# Substitutions in a nanobody against a TetR-like C-terminal domain-containing protein

The target is a TetR-like C-terminal domain-containing protein from Phyllobacteriaceae: MTAVAEQAMSRLTEAVSAELKTTGDADPIAGLRAIGQGYLNWALANPTHFQVISSRTLIDFHGSEKLVAENEAIRLIMEKLIDDARRRGLLRHGIEIEDLIFSSRAFIYGVARMWIDGHFLEWRIERPAAQAMSAALDMFILSIGAEVAQ

The starting binder is a nanobody, numbered sequentially along its chain: QVQLQESGGGLVQAGGSLRLSCAASEHSEAIHVSGWFRQAPGKEREFVAAIDGYSGSTYYADSVKGRFTISRDNAKRTQYLQMSSLKPEDTAVYYCAAALLPVTDFEASDYNYWGQGTQVTVSS

Computed backbone of the complex, before any changes:
Amino acid sequence: MTAVAEQAMSRLTEAVSAELKTTGDADPIAGLRAIGQGYLNWALANPTHFQVISSRTLIDFHGSEKLVAENEAIRLIMEKLIDDARRRGLLRHGIEIEDLIFSSRAFIYGVARMWIDGHFLEWRIERPAAQAMSAALDMFILSIGAEVAQ
Amino acid sequence: QVQLQESGGGLVQAGGSLRLSCAASEHSEAIHVSGWFRQAPGKEREFVAAIDGYSGSTYYADSVKGRFTISRDNAKRTQYLQMSSLKPEDTAVYYCAAALLPVTDFEASDYNYWGQGTQVTVSS
């Protein structure tokens, strides 16, 4: 199980890396969105890998140096992007870095989990899953940005 | 966040050797790819070498292949660039770099952390 989980995490980091490469360096908010989109792309393509990584009854996540290191790499990238966005005034006031990292992780995990567990139809989401997930991510990213002047 | 510090630069005669070191702070276990870039006066920063910390695979620019060797010692949180058969054209500021995610084309934009640079000067 651990070897499968390590393969799953490697594919996740590849998917995230691919999305980040399309956004360039200029926009940290686009970078945050790219991480979320990479996660969703990975979950759509690798539902079994998602299940293995998510189950702590199937794997000892913290017993694998590789899994811990790869997870920390994503967290560090998020931290850099959030800090950059804050310095540039691109984030809504009152957002703490740690809270945003946690909320982002919870949100994107929840979207993927709902799709994998077949919850989309229960909430009348009938358009293609990739489109619905991308739209949910867009709404989340919009919600953390600086307020629009009225 | 990871901090990187180069050492080992200096003046050396053509044909000589130098070993550059790059020490990393805590969190260095999260580094996926370790690399070296260089920048000569009036030129763009260019890729020199990289090592994938997971697979151990190494990559080199054509201009240094066969002369330079990159290695990584995770226990010491240090990567090395062994430079041999140095040429005046190798004169540059050398930067160590670290990427948190897999890197496929070794563009400078793929690296998240950079050292301050160490000067290597090769006299003819």

The structures and changes in binding described here are computed predictions, not measurements.

## Step 1: H32R and Y111F

With H32R and Y111F, the design ranks about the same as the start, so neither is kept. The binder's His32, in CDR1, only grazes target Glu70, whereas the longer, positively charged arginine forms a salt bridge with it. Position 111, in CDR3, has no lasting contact with either side chain. An attractive new contact does not guarantee a better rank.

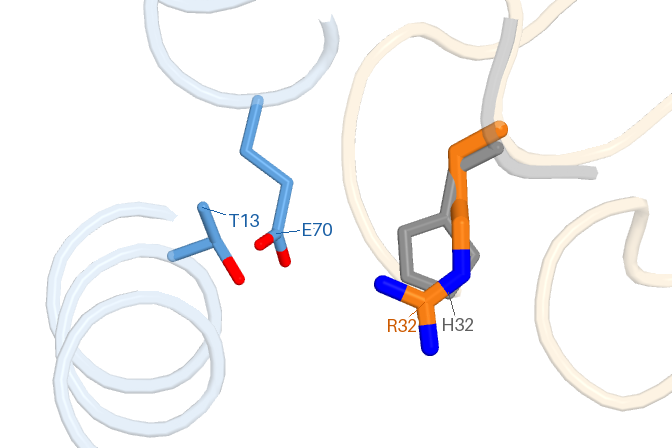
H32R is shown near target Thr13 and Glu70, with the old side chain gray, the new one orange and target residues blue. Only one of the repeated predictions is pictured each time, with dashes for its possible hydrogen bonds; a bond that most other predictions lack is treated as absent in the text.

## Step 2: A30G and Y113R

A30G and Y113R make the design far less likely to bind, by the model, and are dropped. The binder's Ala30, in CDR1, rests against target Glu72 and Ala73, while its Tyr113, in CDR3, lies against target Lys80. The variant cannot be placed reliably. Glycine removes a packing methyl group and arginine could repel the lysine, so either might be responsible.

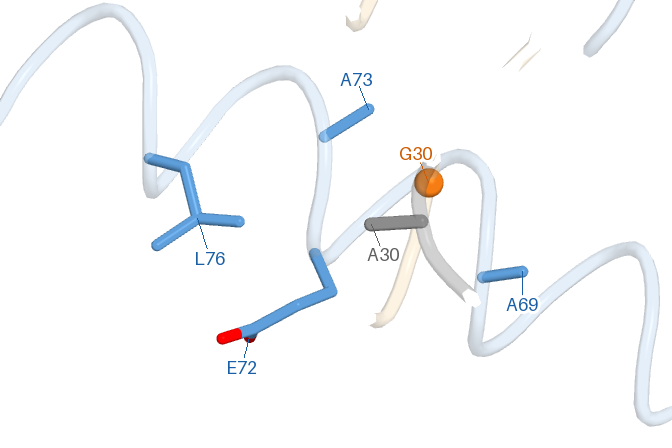
A30G is overlaid on the earlier design's pose, beside target Ala69, Glu72, Ala73 and Leu76.

## Step 3: L100I and N112R

Predicted affinity falls sharply with the CDR3 pair L100I and N112R, leaving the start as the best design so far. The binder's Leu100 sits on a hydrophobic helical patch of target Ala73, Leu76 and Ile77, and its Asn112 has a backbone hydrogen bond with target Lys80. No dependable pose emerges for the variant. Isoleucine branches closer to the backbone and may fit poorly, or arginine may be unwelcome near the lysine.

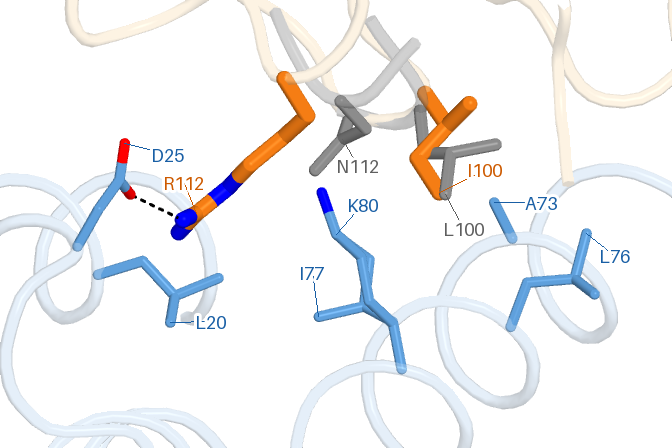
L100I and N112R appear with target Leu20, Asp25, Ala73, Leu76, Ile77 and Lys80.

## Step 4: H27R and N112H

H27R and N112H are predicted to improve binding, and both are carried forward. In CDR1, His27 hydrogen-bonds to target Glu72 and touches Leu76. Arg27 keeps that packing and forms salt bridges with target Glu72 and Glu79, which may outweigh the like charge of nearby target Arg75. The binder's His112 retains the backbone hydrogen bond to target Lys80 and adds packing against it. Either substitution could account for the gain.

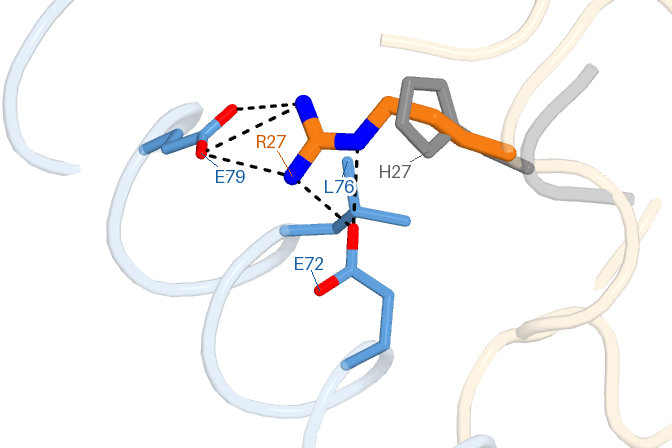
H27R is shown with target Glu72, Leu76 and Glu79.

## Step 5: E29Y and A108E

Adding E29Y and A108E raises predicted affinity, giving a new best design so far. Glu29, in CDR1, only brushes target Ala69, but tyrosine lies across target Val68, Ala69 and Glu72. The swap also removes a negative charge from an acidic neighborhood. Position 108, in CDR3, holds no stable contact before or after, so Tyr29 is the likelier contributor, though it is not tested alone.

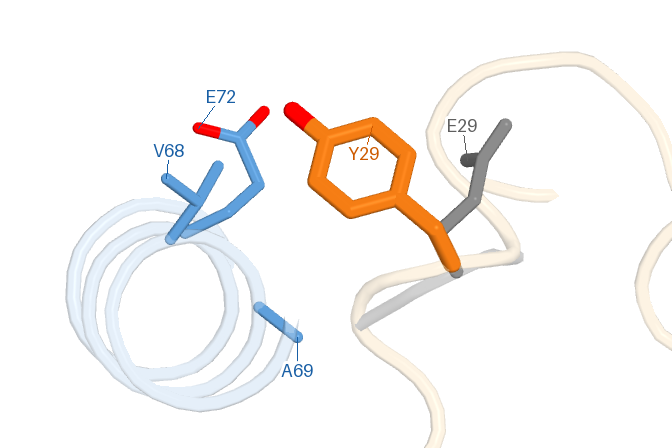
E29Y appears beside target Val68, Ala69 and Glu72.

## Step 6: Y54F and Y113N

The design with Y54F and Y113N ranks far worse and is set aside. In CDR2, Tyr54 contacts target Lys66 and Glu70, while phenylalanine contacts Lys66 and Ala69. The binder's Asn113 gives up the tyrosine's packing on target Lys80. Elsewhere, binder Gln1 loses its hydrogen bond to target Glu79, and binder Pro102 and His112 stop packing against target Thr13 and Lys80, respectively. Losing the ring at 113 plausibly unsettles the wider interface.

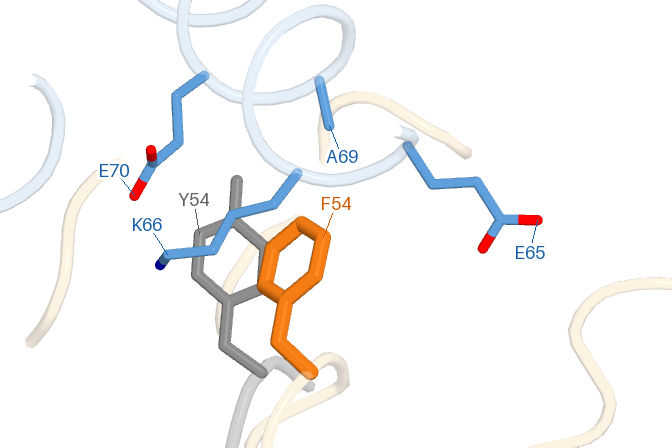
Y54F is shown among target Glu65, Lys66, Ala69 and Glu70.

## Step 7: H32R and Y111F

Applied to the best design so far, H32R and Y111F rank better and are kept. His32 has no stable contact here, Arg32 again forms a salt bridge with target Glu70, and binder position 111 still has no steady partner. These contacts do not explain why the outcome differs from step 1. The substitutions adopted since then may let the same pair count for more.

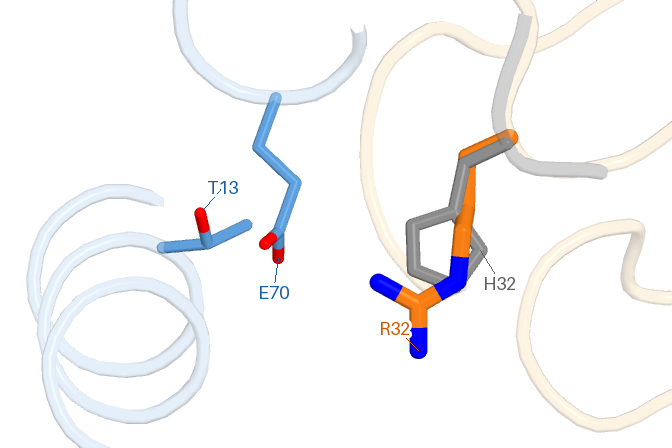
H32R appears with target Thr13 and Glu70.

## Step 8: S57N and L101F

S57N and L101F are predicted to impair binding and are not adopted. Position 57, in CDR2, makes no consistent contact either way. Leu101, in CDR3, spans target Ser17 and Ile77, whereas phenylalanine meets Thr13, Ser17 and Leu20 and leaves Ile77. Leucine's fit against that hydrophobic isoleucine may matter more than the extra surface a ring covers.

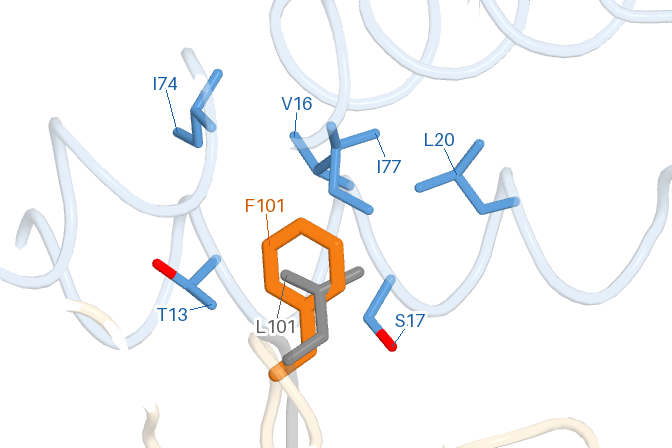
L101F is shown with target Thr13, Val16, Ser17, Leu20, Ile74 and Ile77.

## Step 9: R32Q and Y113W

With R32Q and Y113W, predicted affinity falls steeply, and the pair is discarded. Neutral Gln32 loses the salt bridge to target Glu70. The binder's Trp113 reaches target Leu76 and Ile77 as well as Lys80, and its Pro102 and Thr104 gain contacts too. However, binder Gln1 loses its hydrogen bond to the target's Leu76 backbone, and neither it nor binder His112 still packs against Lys80. The lost charge pair, crowding by tryptophan, or both could be responsible.

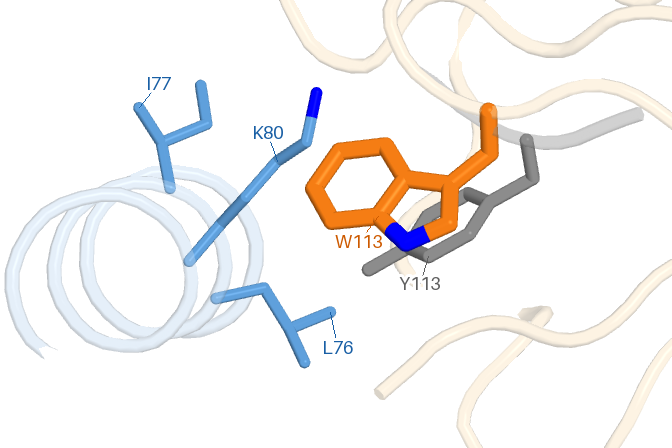
Y113W appears beside target Leu76, Ile77 and Lys80.

## Step 10: D110V and Y113I

D110V and Y113I leave the design much less likely to bind, by the model, so neither stays. In CDR3, Asp110 forms a salt bridge with target Lys21 and Tyr113 leans on target Lys80, but neither replacement holds a contact. The binder's Gln1 also loses its hydrogen bonds. New contacts elsewhere, including a salt bridge from binder Asp105 to target Lys21, apparently fail to compensate.

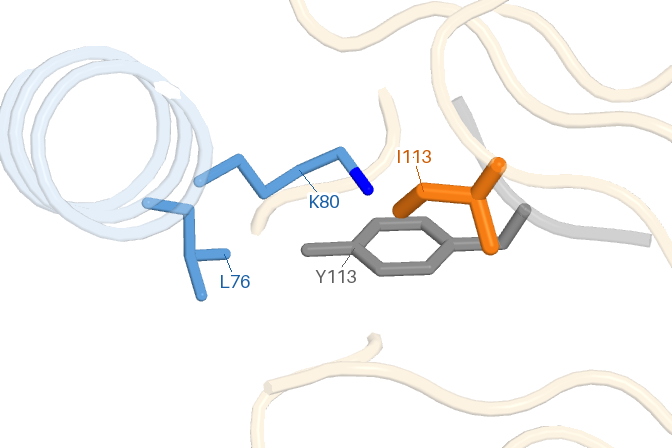
Y113I is shown with target Leu76 and Lys80.

## Step 11: Y29P and S109N

The combination of Y29P and S109N ranks far worse and is dropped. Its pose is too uncertain to read contacts from. Proline removes the ring that covers target Val68, Ala69 and Glu72, and it may distort CDR1. Because Ser109, in CDR3, only skims target Asp25, the proline is the stronger suspect.

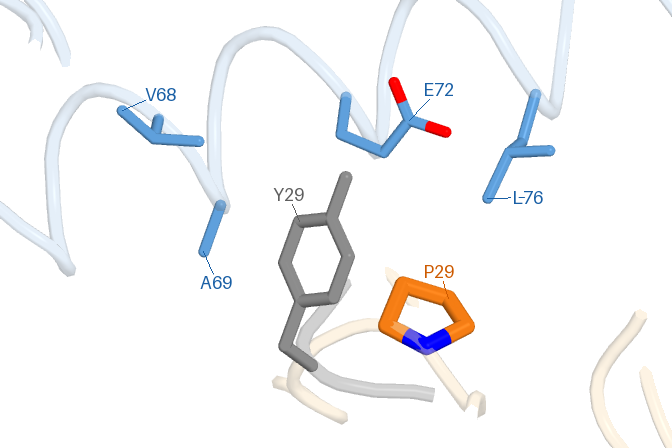
Y29P appears with target Val68, Ala69, Glu72 and Leu76.

## Step 12: Y54F and S55D

Y54F and S55D leave predicted affinity essentially unchanged, and the best design so far stands. The binder's Phe54 keeps the packing against target Lys66 and Glu70 and adds Ala69, while neighboring position 55 has no stable contact in either form. The tyrosine hydroxyl seems dispensable, which points toward Y113N as the trouble in step 6.

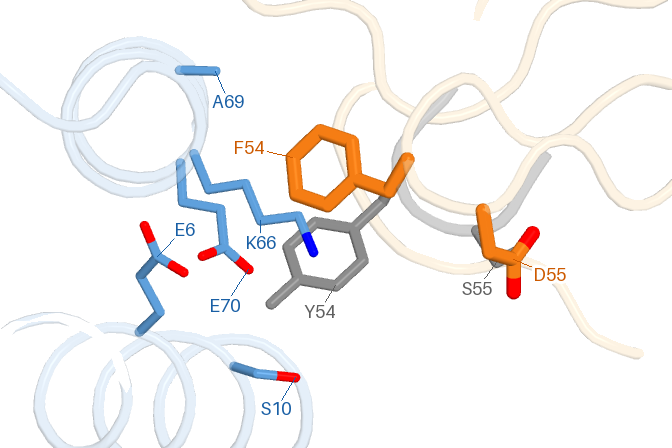
Y54F and S55D are shown with target Glu6, Ser10, Lys66, Ala69 and Glu70.

## Step 13: L100Y and S109R

L100Y and S109R are predicted to impair binding severely and are not kept. The model finds no convincing placement for this variant. Tyrosine may be too bulky or polar for leucine's place on target Ala73, Leu76 and Ile77. Arginine at binder position 109 might seem suited to nearby target Asp25, but its own effect cannot be separated out.

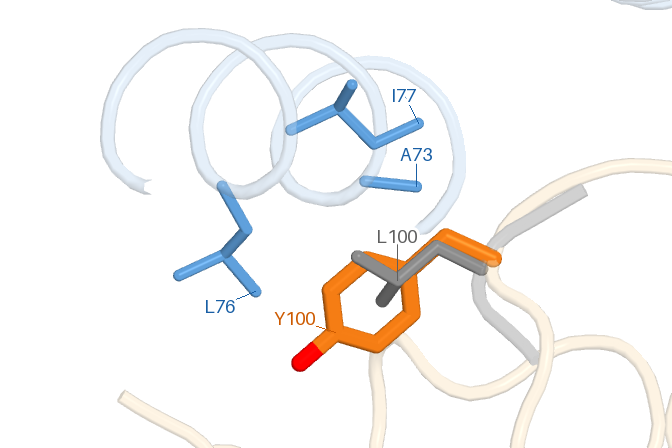
L100Y appears beside target Ala73, Leu76 and Ile77.

## Step 14: G53T and Y54F

With G53T and Y54F, the design ranks about level with the best design so far and does not replace it. Neither glycine nor threonine at CDR2 position 53 steadily engages the target. Phe54 again rests on target Lys66, Ala69 and Glu70, supporting the idea that either aromatic ring serves here.

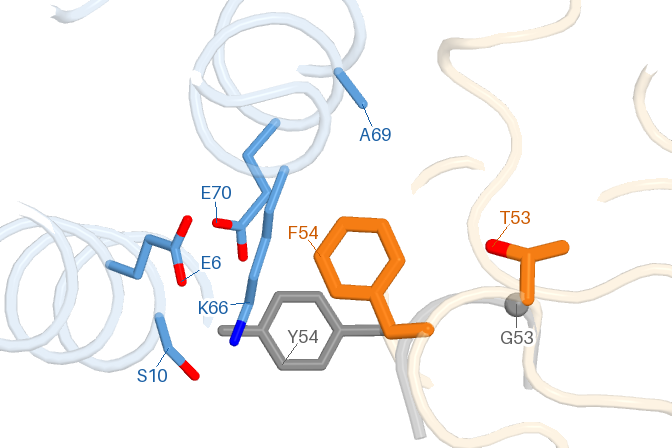
G53T and Y54F are shown with target Glu6, Ser10, Lys66, Ala69 and Glu70.

## Step 15: R27H and Y29R

R27H and Y29R bring a large fall in predicted affinity, and both are discarded. The binder's His27 still touches target Leu76 but lacks the salt bridges to Glu72 and Glu79. Its Arg29 merely grazes target Ala69, giving up the tyrosine's broad packing. Binder His112 also lets go of target Lys80, although binder Leu101 and Pro102 gain contacts. A positive charge in CDR1 seems useful only where it reaches an acidic partner.

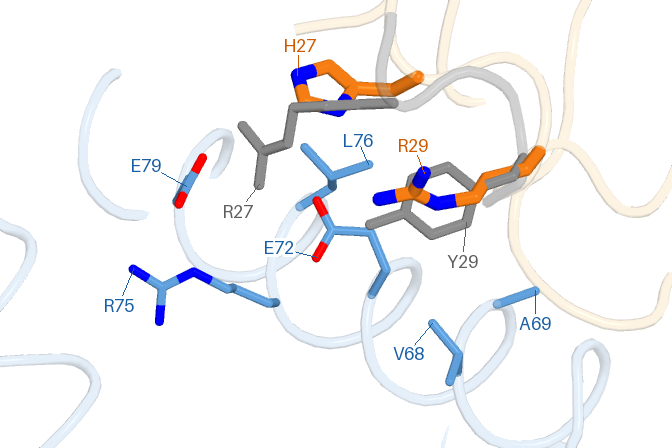
R27H and Y29R appear with target Val68, Ala69, Glu72, Arg75, Leu76 and Glu79.

## Step 16: Y29H and L100P

The variant carrying Y29H and L100P is far less likely to bind, by the model, and is set aside. The smaller His29 keeps target Ala69 but loses Val68 and Glu72. Pro100 retains target Ala73 and Ile77 but loses Leu76, whose backbone also loses its hydrogen bond from binder Gln1. Thinner coverage of this helix probably outweighs the contacts gained by binder Leu101 and Pro102.

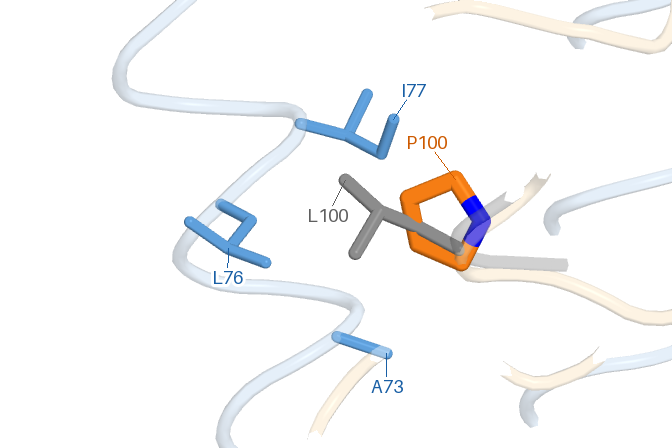
L100P is shown with target Ala73, Leu76 and Ile77.

## Step 17: Y29T and L101A

Y29T and L101A rank much worse, so the best design so far is unchanged. There is no trustworthy pose to inspect, but both substitutions shrink packing side chains. Threonine probably cannot cover target Val68, Ala69 and Glu72 as tyrosine does, and alanine is likely too short to span target Ser17 and Ile77.

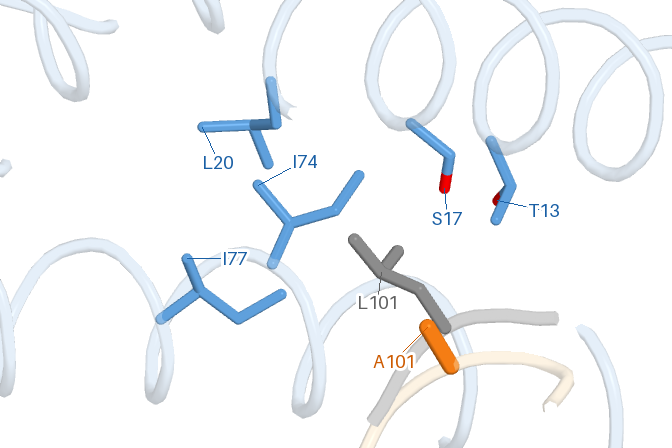
L101A appears among target Thr13, Ser17, Leu20, Ile74 and Ile77.

## Step 18: Y29W and L101T

Y29W and L101T are predicted to impair binding greatly and are dropped. Trp29 covers target Val68, Ala69 and Glu72, just as tyrosine does. Thr101 keeps target Ser17 but loses Ile77, echoing step 8. That loss is the more visible explanation, though a cost from the larger tryptophan cannot be excluded.

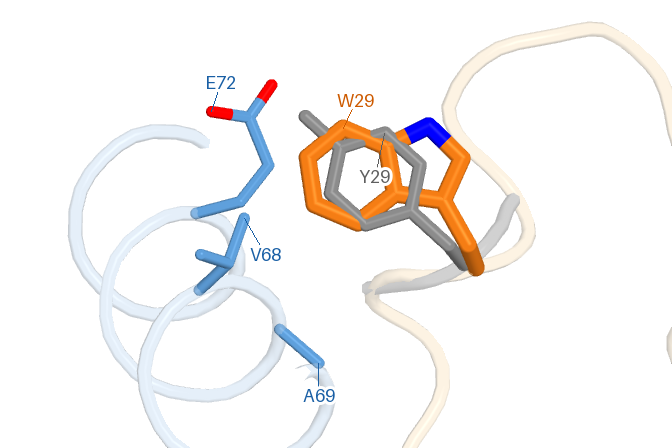
Y29W is shown beside target Val68, Ala69 and Glu72.

## The overall best design

The best design comes from step 7 and carries H27R, E29Y, H32R, A108E, Y111F and N112H. It ranks far better than the start, and its interface is predicted with confidence.

Its sequence is: QVQLQESGGGLVQAGGSLRLSCAASERSYAIRVSGWFRQAPGKEREFVAAIDGYSGSTYYADSVKGRFTISRDNAKRTQYLQMSSLKPEDTAVYYCAAALLPVTDFEESDFHYWGQGTQVTVSS

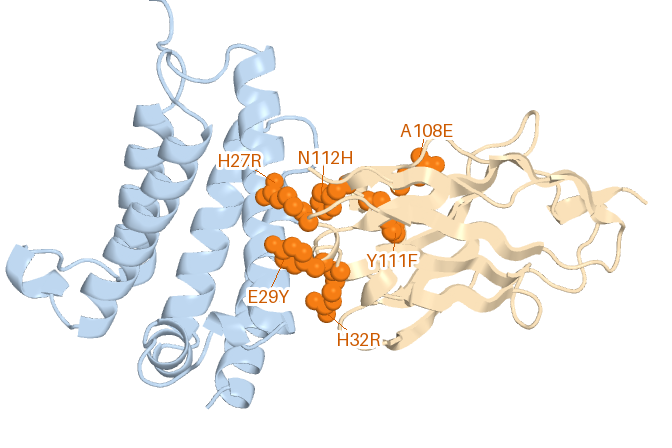
The whole complex is shown with the target pale blue, the binder pale orange and side chains that differ from the start as orange spheres.

## What this target wants from a binder

The predictions favor a binder that covers the target helix from Lys66 to Lys80 and pairs with its charges. Since substitutions come in pairs, preferences at single positions are inferences.

In CDR1, they favor arginine at 27 for target Glu72 and Glu79, arginine at 32 for target Glu70, and tyrosine at 29 across target Val68, Ala69 and Glu72, with the binder's small Ala30 packed alongside. In CDR2, position 54 appears to accept tyrosine or phenylalanine.

In CDR3, they favor leucine at 100 on target Ala73, Leu76 and Ile77, leucine at 101 between target Ser17 and Ile77, and aspartate at 110 for target Lys21. The binder's Tyr113, His112 and framework Gln1 gather around target Lys80.

The predictions argue against reshaping either leucine, replacing Tyr29 or Tyr113, putting proline at 29 or 100, or removing the salt bridges. Extra contacts elsewhere do not rescue the variants that give up these features.